Substitutions in a minibinder against bacterial GrpE

The target was bacterial GrpE, the nucleotide exchange factor of the chaperone DnaK. The site was a mostly helical surface on which hydrophobic side chains lay alongside acidic and basic ones. All structures and binding effects described here came from computation, and none was measured.

Target sequence: MGDNKDKIEYVSENSDEPDKKVKKVKHQLKHCEQERAEYLAGWQRAKADYINLEKRTEQEKSEWIKFANSGLICELLPILDCFESALKHKEDEGVRHLYNKLKTILKNEGLEEIKSLGEKFNPELHEVIENEKGEKEEIIVEEIQKGYKLHNKVIRPSRVKINK

Starting binder sequence: SNHEEQQKKEALLFLLLESVSVFFPLLSEDDRKRVIRAAYLIAKRVAKAKGIDQKLIDDFMEKNKGLPSAKLHKEFKEFVERVFEENRNQ

Predicted complex (target, then binder):
């Protein structure tokens, strides 16, 4: 049984053209792998940042619940009024989103808006800014300033206009 | 713990200052004054809770109350952040 000569021994030849093509392909492959790794790392960082932002947001909501101080929350109400004023002047999606996020956090803290428009005037919930003399059914036709309750306790009545 | 509650109040303050910065350009001058005053009162209350001398905040506001409102808010936000960060090193 003779030696097996089917094995290729010719690849040891040091030809410039074949070696150049192989080196070029290896460099291109290595570059592509580095770019893929860089994109993957970037994607993983973005994913981690998103997860951390969600985690921080949930932690901030929990901290606001424990941070229930009616005095501090009352001092926040002018800021909520300014959000209303800004959005009334010019609707802005970014501002609306931030406002809705803040309202959600405060709602989880126990803050609730007092219903006013279309409701019957209730002196425990509402304060009349303009009033007409006479005995009339008093339906709220305009809300001048939002009122709020904290844990079912009125911390600021709504300021309203009633019908005649 | 008390330390954690104080850090929560600080985080709330910083969130508010950042939020105000976002919508400040859309406000009338009167509403800007209301927001700046509200932020000032909140910062003092949080400073008191953390043992920070409230006079630092009072003095800043007195010295700078003549600034245009947008610059006043920007300077106030940066001042408050610096004061509370320095306190955190204790």
């Amino acid at each position: 049984m003779g030696d097996n000569k089917d094995k290729i021994e010719y690849v040891s030849e040091n030809s410039d053209e074949p070696d150049k093509k192989v080196k070029k392909v290896k460099h291109q492959l290595k570059h592509c792998e580095q770019e893929r790794a860089e994109y993957l790392a970037g994607w993983q960082r973005a994913k981690a940042d998103y997860i951390n932002l969600e985690k921080r947001t949930e932690q901030e909501k929990s901290e606001w619940i424990k941070f229930a101080n009616s005095g501090l929350i009352c001092e926040l109400l002018p800021i909520l009024d300014c959000f209303e004023s800004a959005l009334k002047h010019k609707e802005d999606e970014g501002v609306r989103h931030l406002y809705n996020k803040l309202k959600t956090i405060l709602k989880n803290e126990g803050l609730e808006e007092i219903k006013s428009l279309g409701e019957k005037f209730n002196p425990e919930l509402h304060e009349v800014i303009e009033n007409e003399k006479g005995e009339k059914e008093e339906i709220i036709v305009e809300e001048i300033q939002k009122g709020y309750k904290l844990h079912n306790k009125v911390i600021r009545p709504s300021r309203v206009k009633i019908n005649k | 713990s008390n330390h954690e509650e104080q850090q929560k109040k600080e985080a709330l303050l910083f969130l508010l200052l950042e939020s105000v910065s976002v919508f400040f350009p859309l406000l009338s001058e009167d509403d800007r004054k209301r927001v700046i005053r509200a932020a000032y009162l909140i910062a003092k209350r949080v400073a008191k809770a953390k043992g920070i001398d409230q006079k630092l905040i009072d003095d800043f506001m007195e010295k700078n109350k003549g600034l245009p409102s947008a610059k006043l808010h920007k300077e106030f936000k940066e001042f408050v952040e610096r004061v509370f960060e320095e306190n955190r090193n204790q």

The 90-residue starting design met the target with two helices. On helix 1, binder L12 and L15 touched target W64, while binder L16, V20 and F23 gathered around target I79. Helix 2 ran from binder D31, beside target C82 and S85, to binder R45, which formed a salt bridge with target E75. Each mutant was made from the best design so far and compared with it.

The first mutant, F23S, replaced a helix 1 phenylalanine that rested against target I79, C82, F83 and V95. Computed binding went up, and the substitution was kept. Serine retained only F83 and V95, and the binder shifted, bringing its L15 against target K101 and L102 while its D31 lost a hydrogen bond to target S85. The rigid ring may have prevented the binder from settling into a more favorable position.

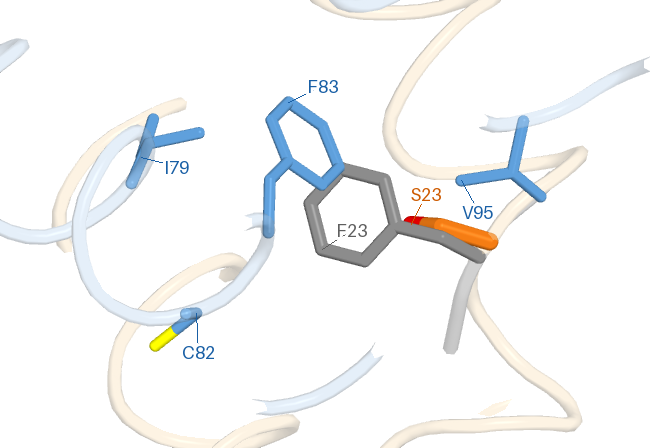
Binder F23S beside target I79, C82, F83 and V95, with the old side chain in gray, the new one in orange and target residues in blue. Dashes in these pictures mark polar contacts in a single prediction; the discussion ignores those that don't recur across predictions.

On helix 2, I42M exchanged an isoleucine that contacted target L72, E75 and L76. The mutant underperformed in silico and was set aside. Methionine still reached both leucines but lost E75, suggesting that the compact, branched isoleucine fitted this patch better than a flexible chain.

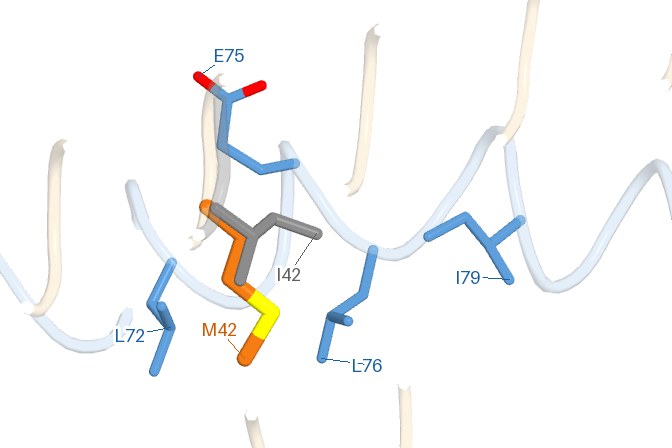
Binder I42M with target L72, E75, L76 and I79.

A38I enlarged a helix 2 alanine lying against target I79. Computed binding went down, so alanine stayed. Isoleucine added target P78, but binder V35 lost target I79, and binder L41 and I42 lost target E75. The extra bulk probably disturbed the close approach of the surrounding helix.

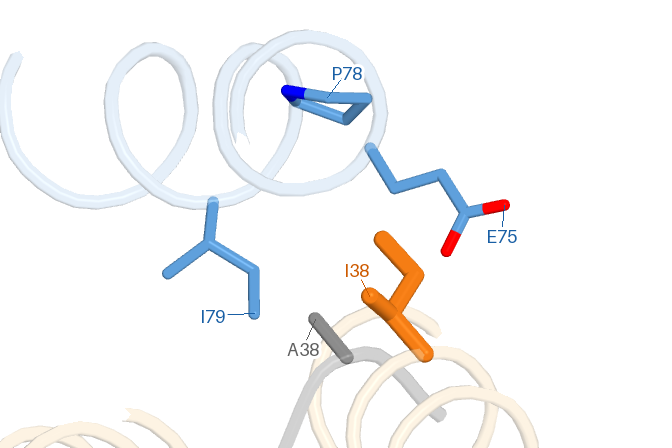
Binder A38I near target E75, P78 and I79.

In K8M, methionine replaced a helix 1 lysine that only grazed target E109. This mutant underperformed the F23S design in silico and was dropped. Methionine made fuller contact with E109, but it lacked the positive charge that may have made lysine a better neighbor for the carboxylate.

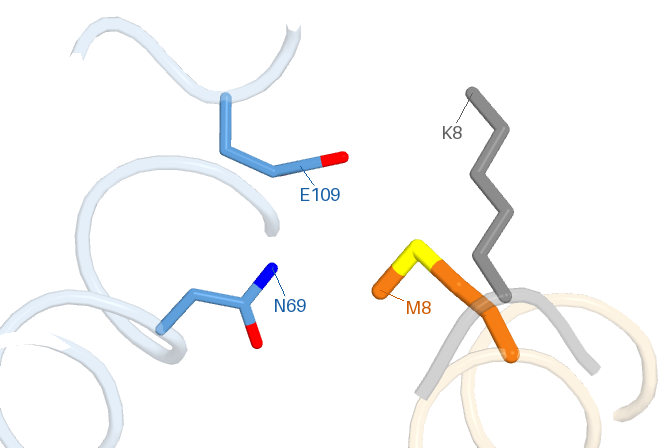
Binder K8M with target N69 and E109.

L15F placed an aromatic ring on helix 1, where leucine touched target K101 and L102. Computed binding rose, making L15F+F23S the best design so far. Phenylalanine kept both partners and also reached target T57, W64 and I105, although binder L41 lost target E75. The broader side chain likely buried more nonpolar surface in a region with room for it.

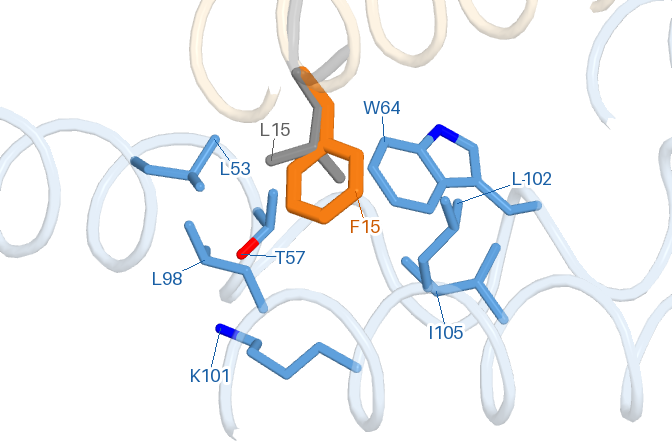
Binder L15F among target T57, W64, K101, L102 and I105, with the old binder superimposed on the new pose.

D31L removed the charge from a helix 2 aspartate next to target C82. Computed binding fell sharply, and aspartate was retained. The mutant could not be placed reliably on the target, so contacts offered no explanation. A polar side chain may be needed at this end of the helix.

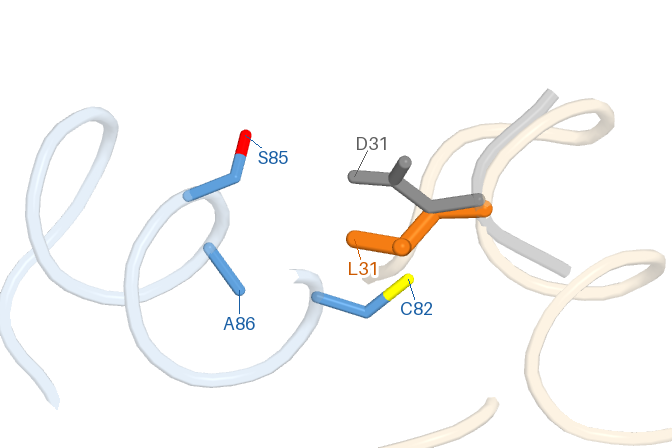
Binder D31L overlaid on the earlier design's pose, near target C82, S85 and A86.

K8I returned to binder K8, which now lay against target E63 and W64 and formed a hydrogen bond to the E63 backbone. The mutant underperformed by a wide margin in silico and was discarded. No dependable bound arrangement emerged. The isoleucine side chain cannot donate a hydrogen bond, and together with K8M the result suggested that lysine's charged tip mattered more than added hydrophobicity.

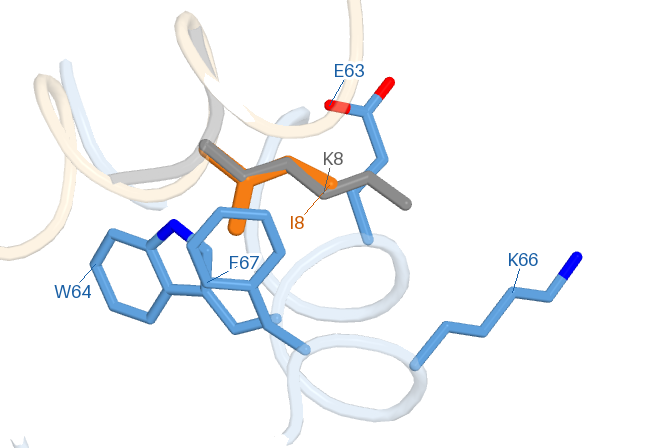
Binder K8I superimposed on the earlier design's pose, with target E63, W64, K66 and F67.

V35F introduced a ring in place of a helix 2 valine touching target I79 and C82. Computed binding dropped steeply, and valine remained. Phenylalanine gained target F83, but binder S19 and S23 both lost that residue, and binder I42 lost target E75. The ring appeared to make its new contact by crowding out others.

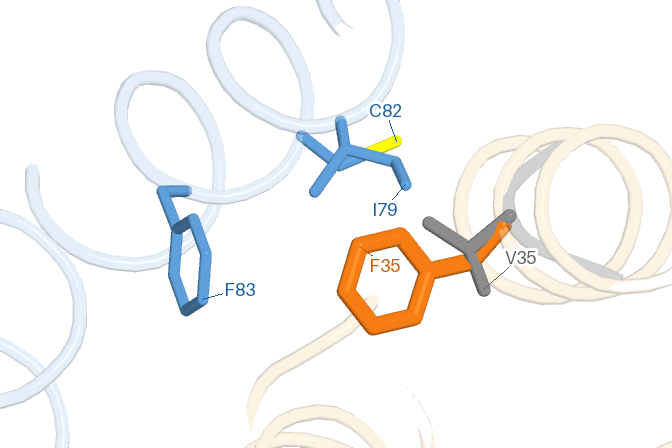
Binder V35F beside target I79, C82 and F83.

With I42N, an amide replaced the helix 2 isoleucine that sat against target L72, E75 and L76. The mutant greatly underperformed in silico and was not kept. Its placement on the target was uncertain. Asparagine would be expected to cover two leucines poorly, consistent with the preference for a closely fitting hydrophobic group suggested by I42M.

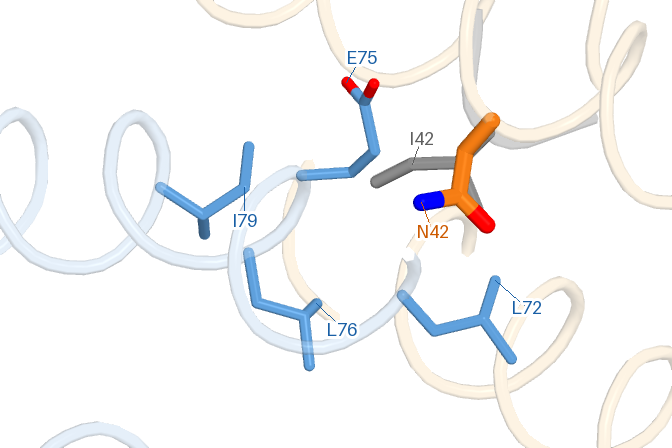
Binder I42N with target L72, E75, L76 and I79.

L26N altered the end of helix 1, where leucine contacted target D92 and V95. A large fall in computed binding left leucine in place. The model gave no trustworthy complex to inspect, although the loss of nonpolar contact with the target was a plausible cause.

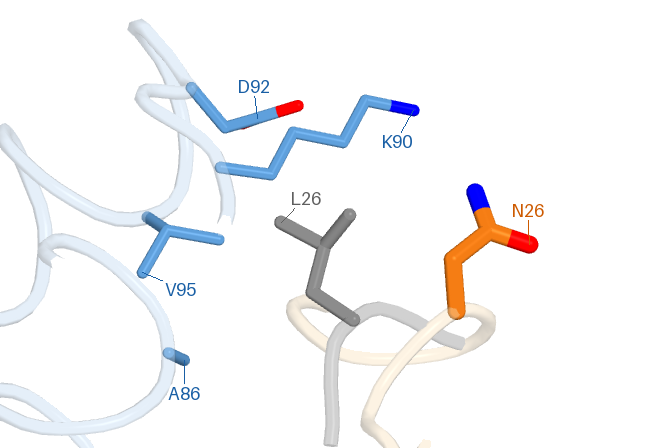
Binder L26N near target A86, K90, D92 and V95.

L12F enlarged a helix 1 leucine that lightly brushed target W64, L72 and L76. Computed binding was essentially unchanged, and the substitution was not carried forward. The ring settled against target L76, L102 and I105, and binder L41 regained target E75. Why these additions brought no benefit was not evident from the contacts.

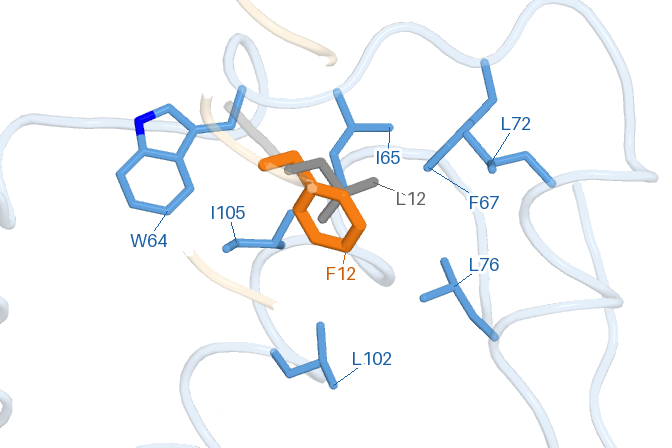
Binder L12F among target W64, L72, L76, L102 and I105.

S23M revisited the helix 1 serine, which touched target F83 and V95. This mutant outperformed its parent in silico and became the best design so far, carrying F15 and M23. Methionine added target C82, and binder L26 and L27 both gained target A86, while L26 lost target V95. A flexible hydrophobic chain probably filled this space more fully than serine, without the constraints of the original ring.

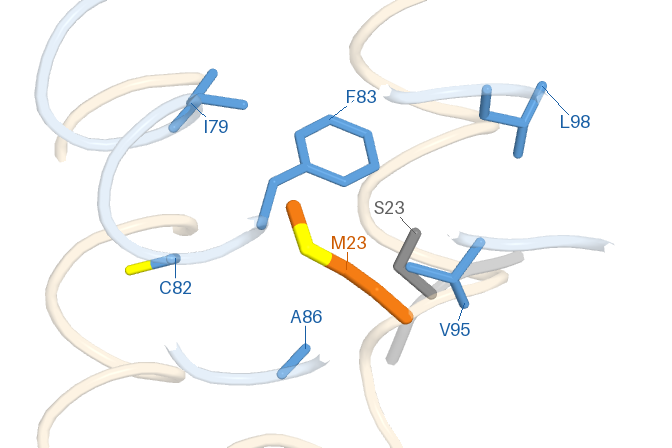
Binder S23M with target I79, C82, F83, A86, V95 and L98.

V35A shortened the helix 2 valine, whose only partner was now target C82. The two designs performed about equally in silico, and valine was kept. Alanine scarcely reached C82, while binder M23 picked up target A86. Valine's own contact may have contributed little, or the gain nearby may have offset its loss.

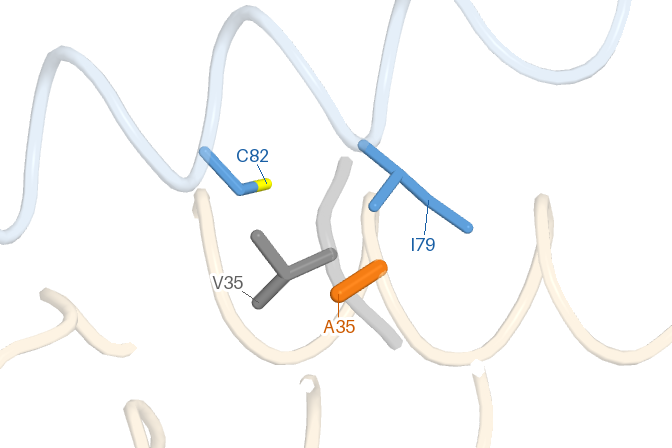
Binder V35A beside target I79 and C82.

R45E reversed the charge of a helix 2 arginine that lay along target G71, L72 and E75 and formed a salt bridge with E75. Computed binding held roughly steady, and arginine stayed. Glutamate kept only the L72 contact. The salt bridge thus seemed to add little, as can happen when water competes for both charged groups.

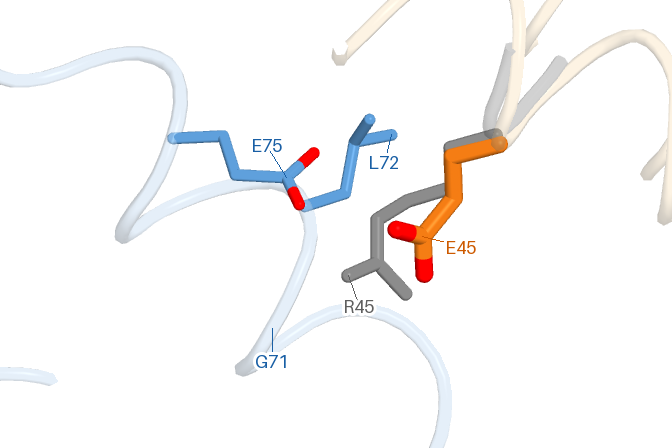
Binder R45E with target G71, L72 and E75.

R34D reversed another helix 2 charge, at an arginine that paired with target D81 and touched target C82. Computed binding went down substantially, and the mutant was rejected. Aspartate lost the salt bridge and made only marginal contact with C82. Its shorter reach and possible repulsion from D81 could both have contributed.

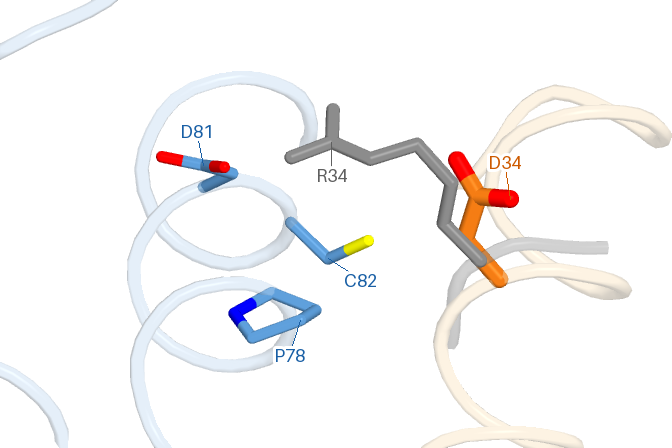
Binder R34D near target P78, D81 and C82.

M23D put a carboxylate on helix 1, where methionine met target C82, F83 and V95. In silico the mutant underperformed severely, so methionine was retained. No bound position could be assigned with confidence. Because neutral serine had been tolerated here, the likely problem was the cost of burying a charge among hydrophobic residues.

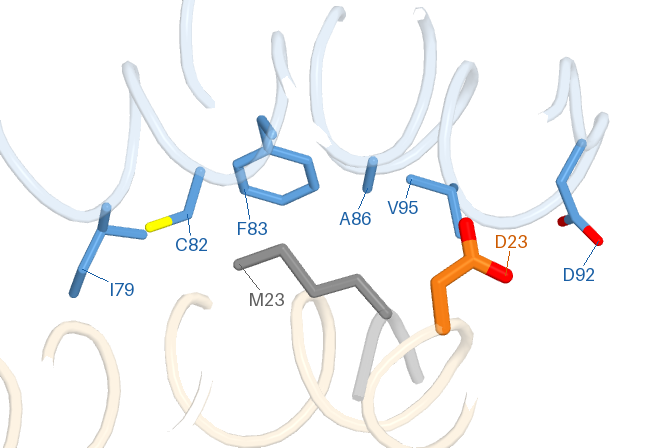
Binder M23D overlaid on the earlier design's pose, with target I79, C82, F83, A86, D92 and V95.

E5L replaced a glutamate early in helix 1 that sat close to the like charge of target E109. There was no appreciable change in computed binding, and glutamate remained. Leucine removed the pairing of negative charges but only skimmed target I65 and N69. Both the old repulsion and the new contacts were probably weak.

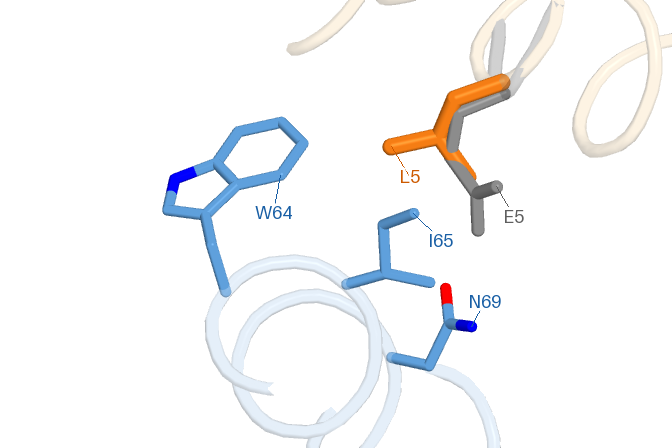
Binder E5L with target W64, I65 and N69.

V35L lengthened the helix 2 valine that rested on target C82. The mutant underperformed in silico and was not adopted. Leucine touched both target I79 and C82, but the binder shifted. Taken with the alanine and phenylalanine mutants, this suggested that the position had little room for anything larger than valine.

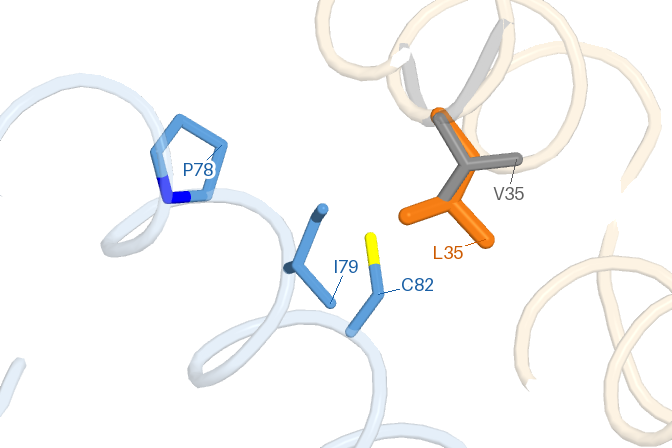
Binder V35L beside target P78, I79 and C82, with the old binder superimposed on the new pose.

The best design overall was L15F+F23M relative to the start, with position 23 having passed through serine. It far outperformed the starting design in silico, and its interface was predicted with confidence.

Final binder sequence: SNHEEQQKKEALLFFLLESVSVMFPLLSEDDRKRVIRAAYLIAKRVAKAKGIDQKLIDDFMEKNKGLPSAKLHKEFKEFVERVFEENRNQ

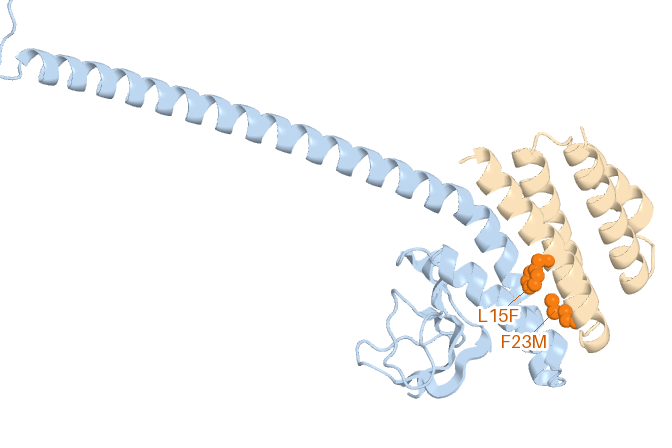
The final complex, with the target in pale blue, the binder in pale orange and the side chains changed by L15F+F23M as orange spheres.

Overall, the predictions favored a hydrophobic interface with side chains matched to the available space. On helix 1, they favored an aromatic ring at binder position 15, which in the final complex met target L98, K101 and L102, and a flexible methionine at position 23, against target C82, F83 and V95. Leucine was preferred to asparagine at binder position 26. On helix 2, they favored isoleucine at position 42, against target L72 and L76, and small residues facing target C82 and I79: valine or alanine at position 35 and alanine at position 38.

Among the binder's charged residues, the predictions favored keeping K8, D31 and R34, the last paired with target D81, whereas E5 and R45 each tolerated the one replacement tried. The changes to avoid for computed binding were added bulk at binder positions 35 and 38, asparagine at 26 and 42, a negative charge at 23 and 34, and hydrophobic replacements at 8 and 31.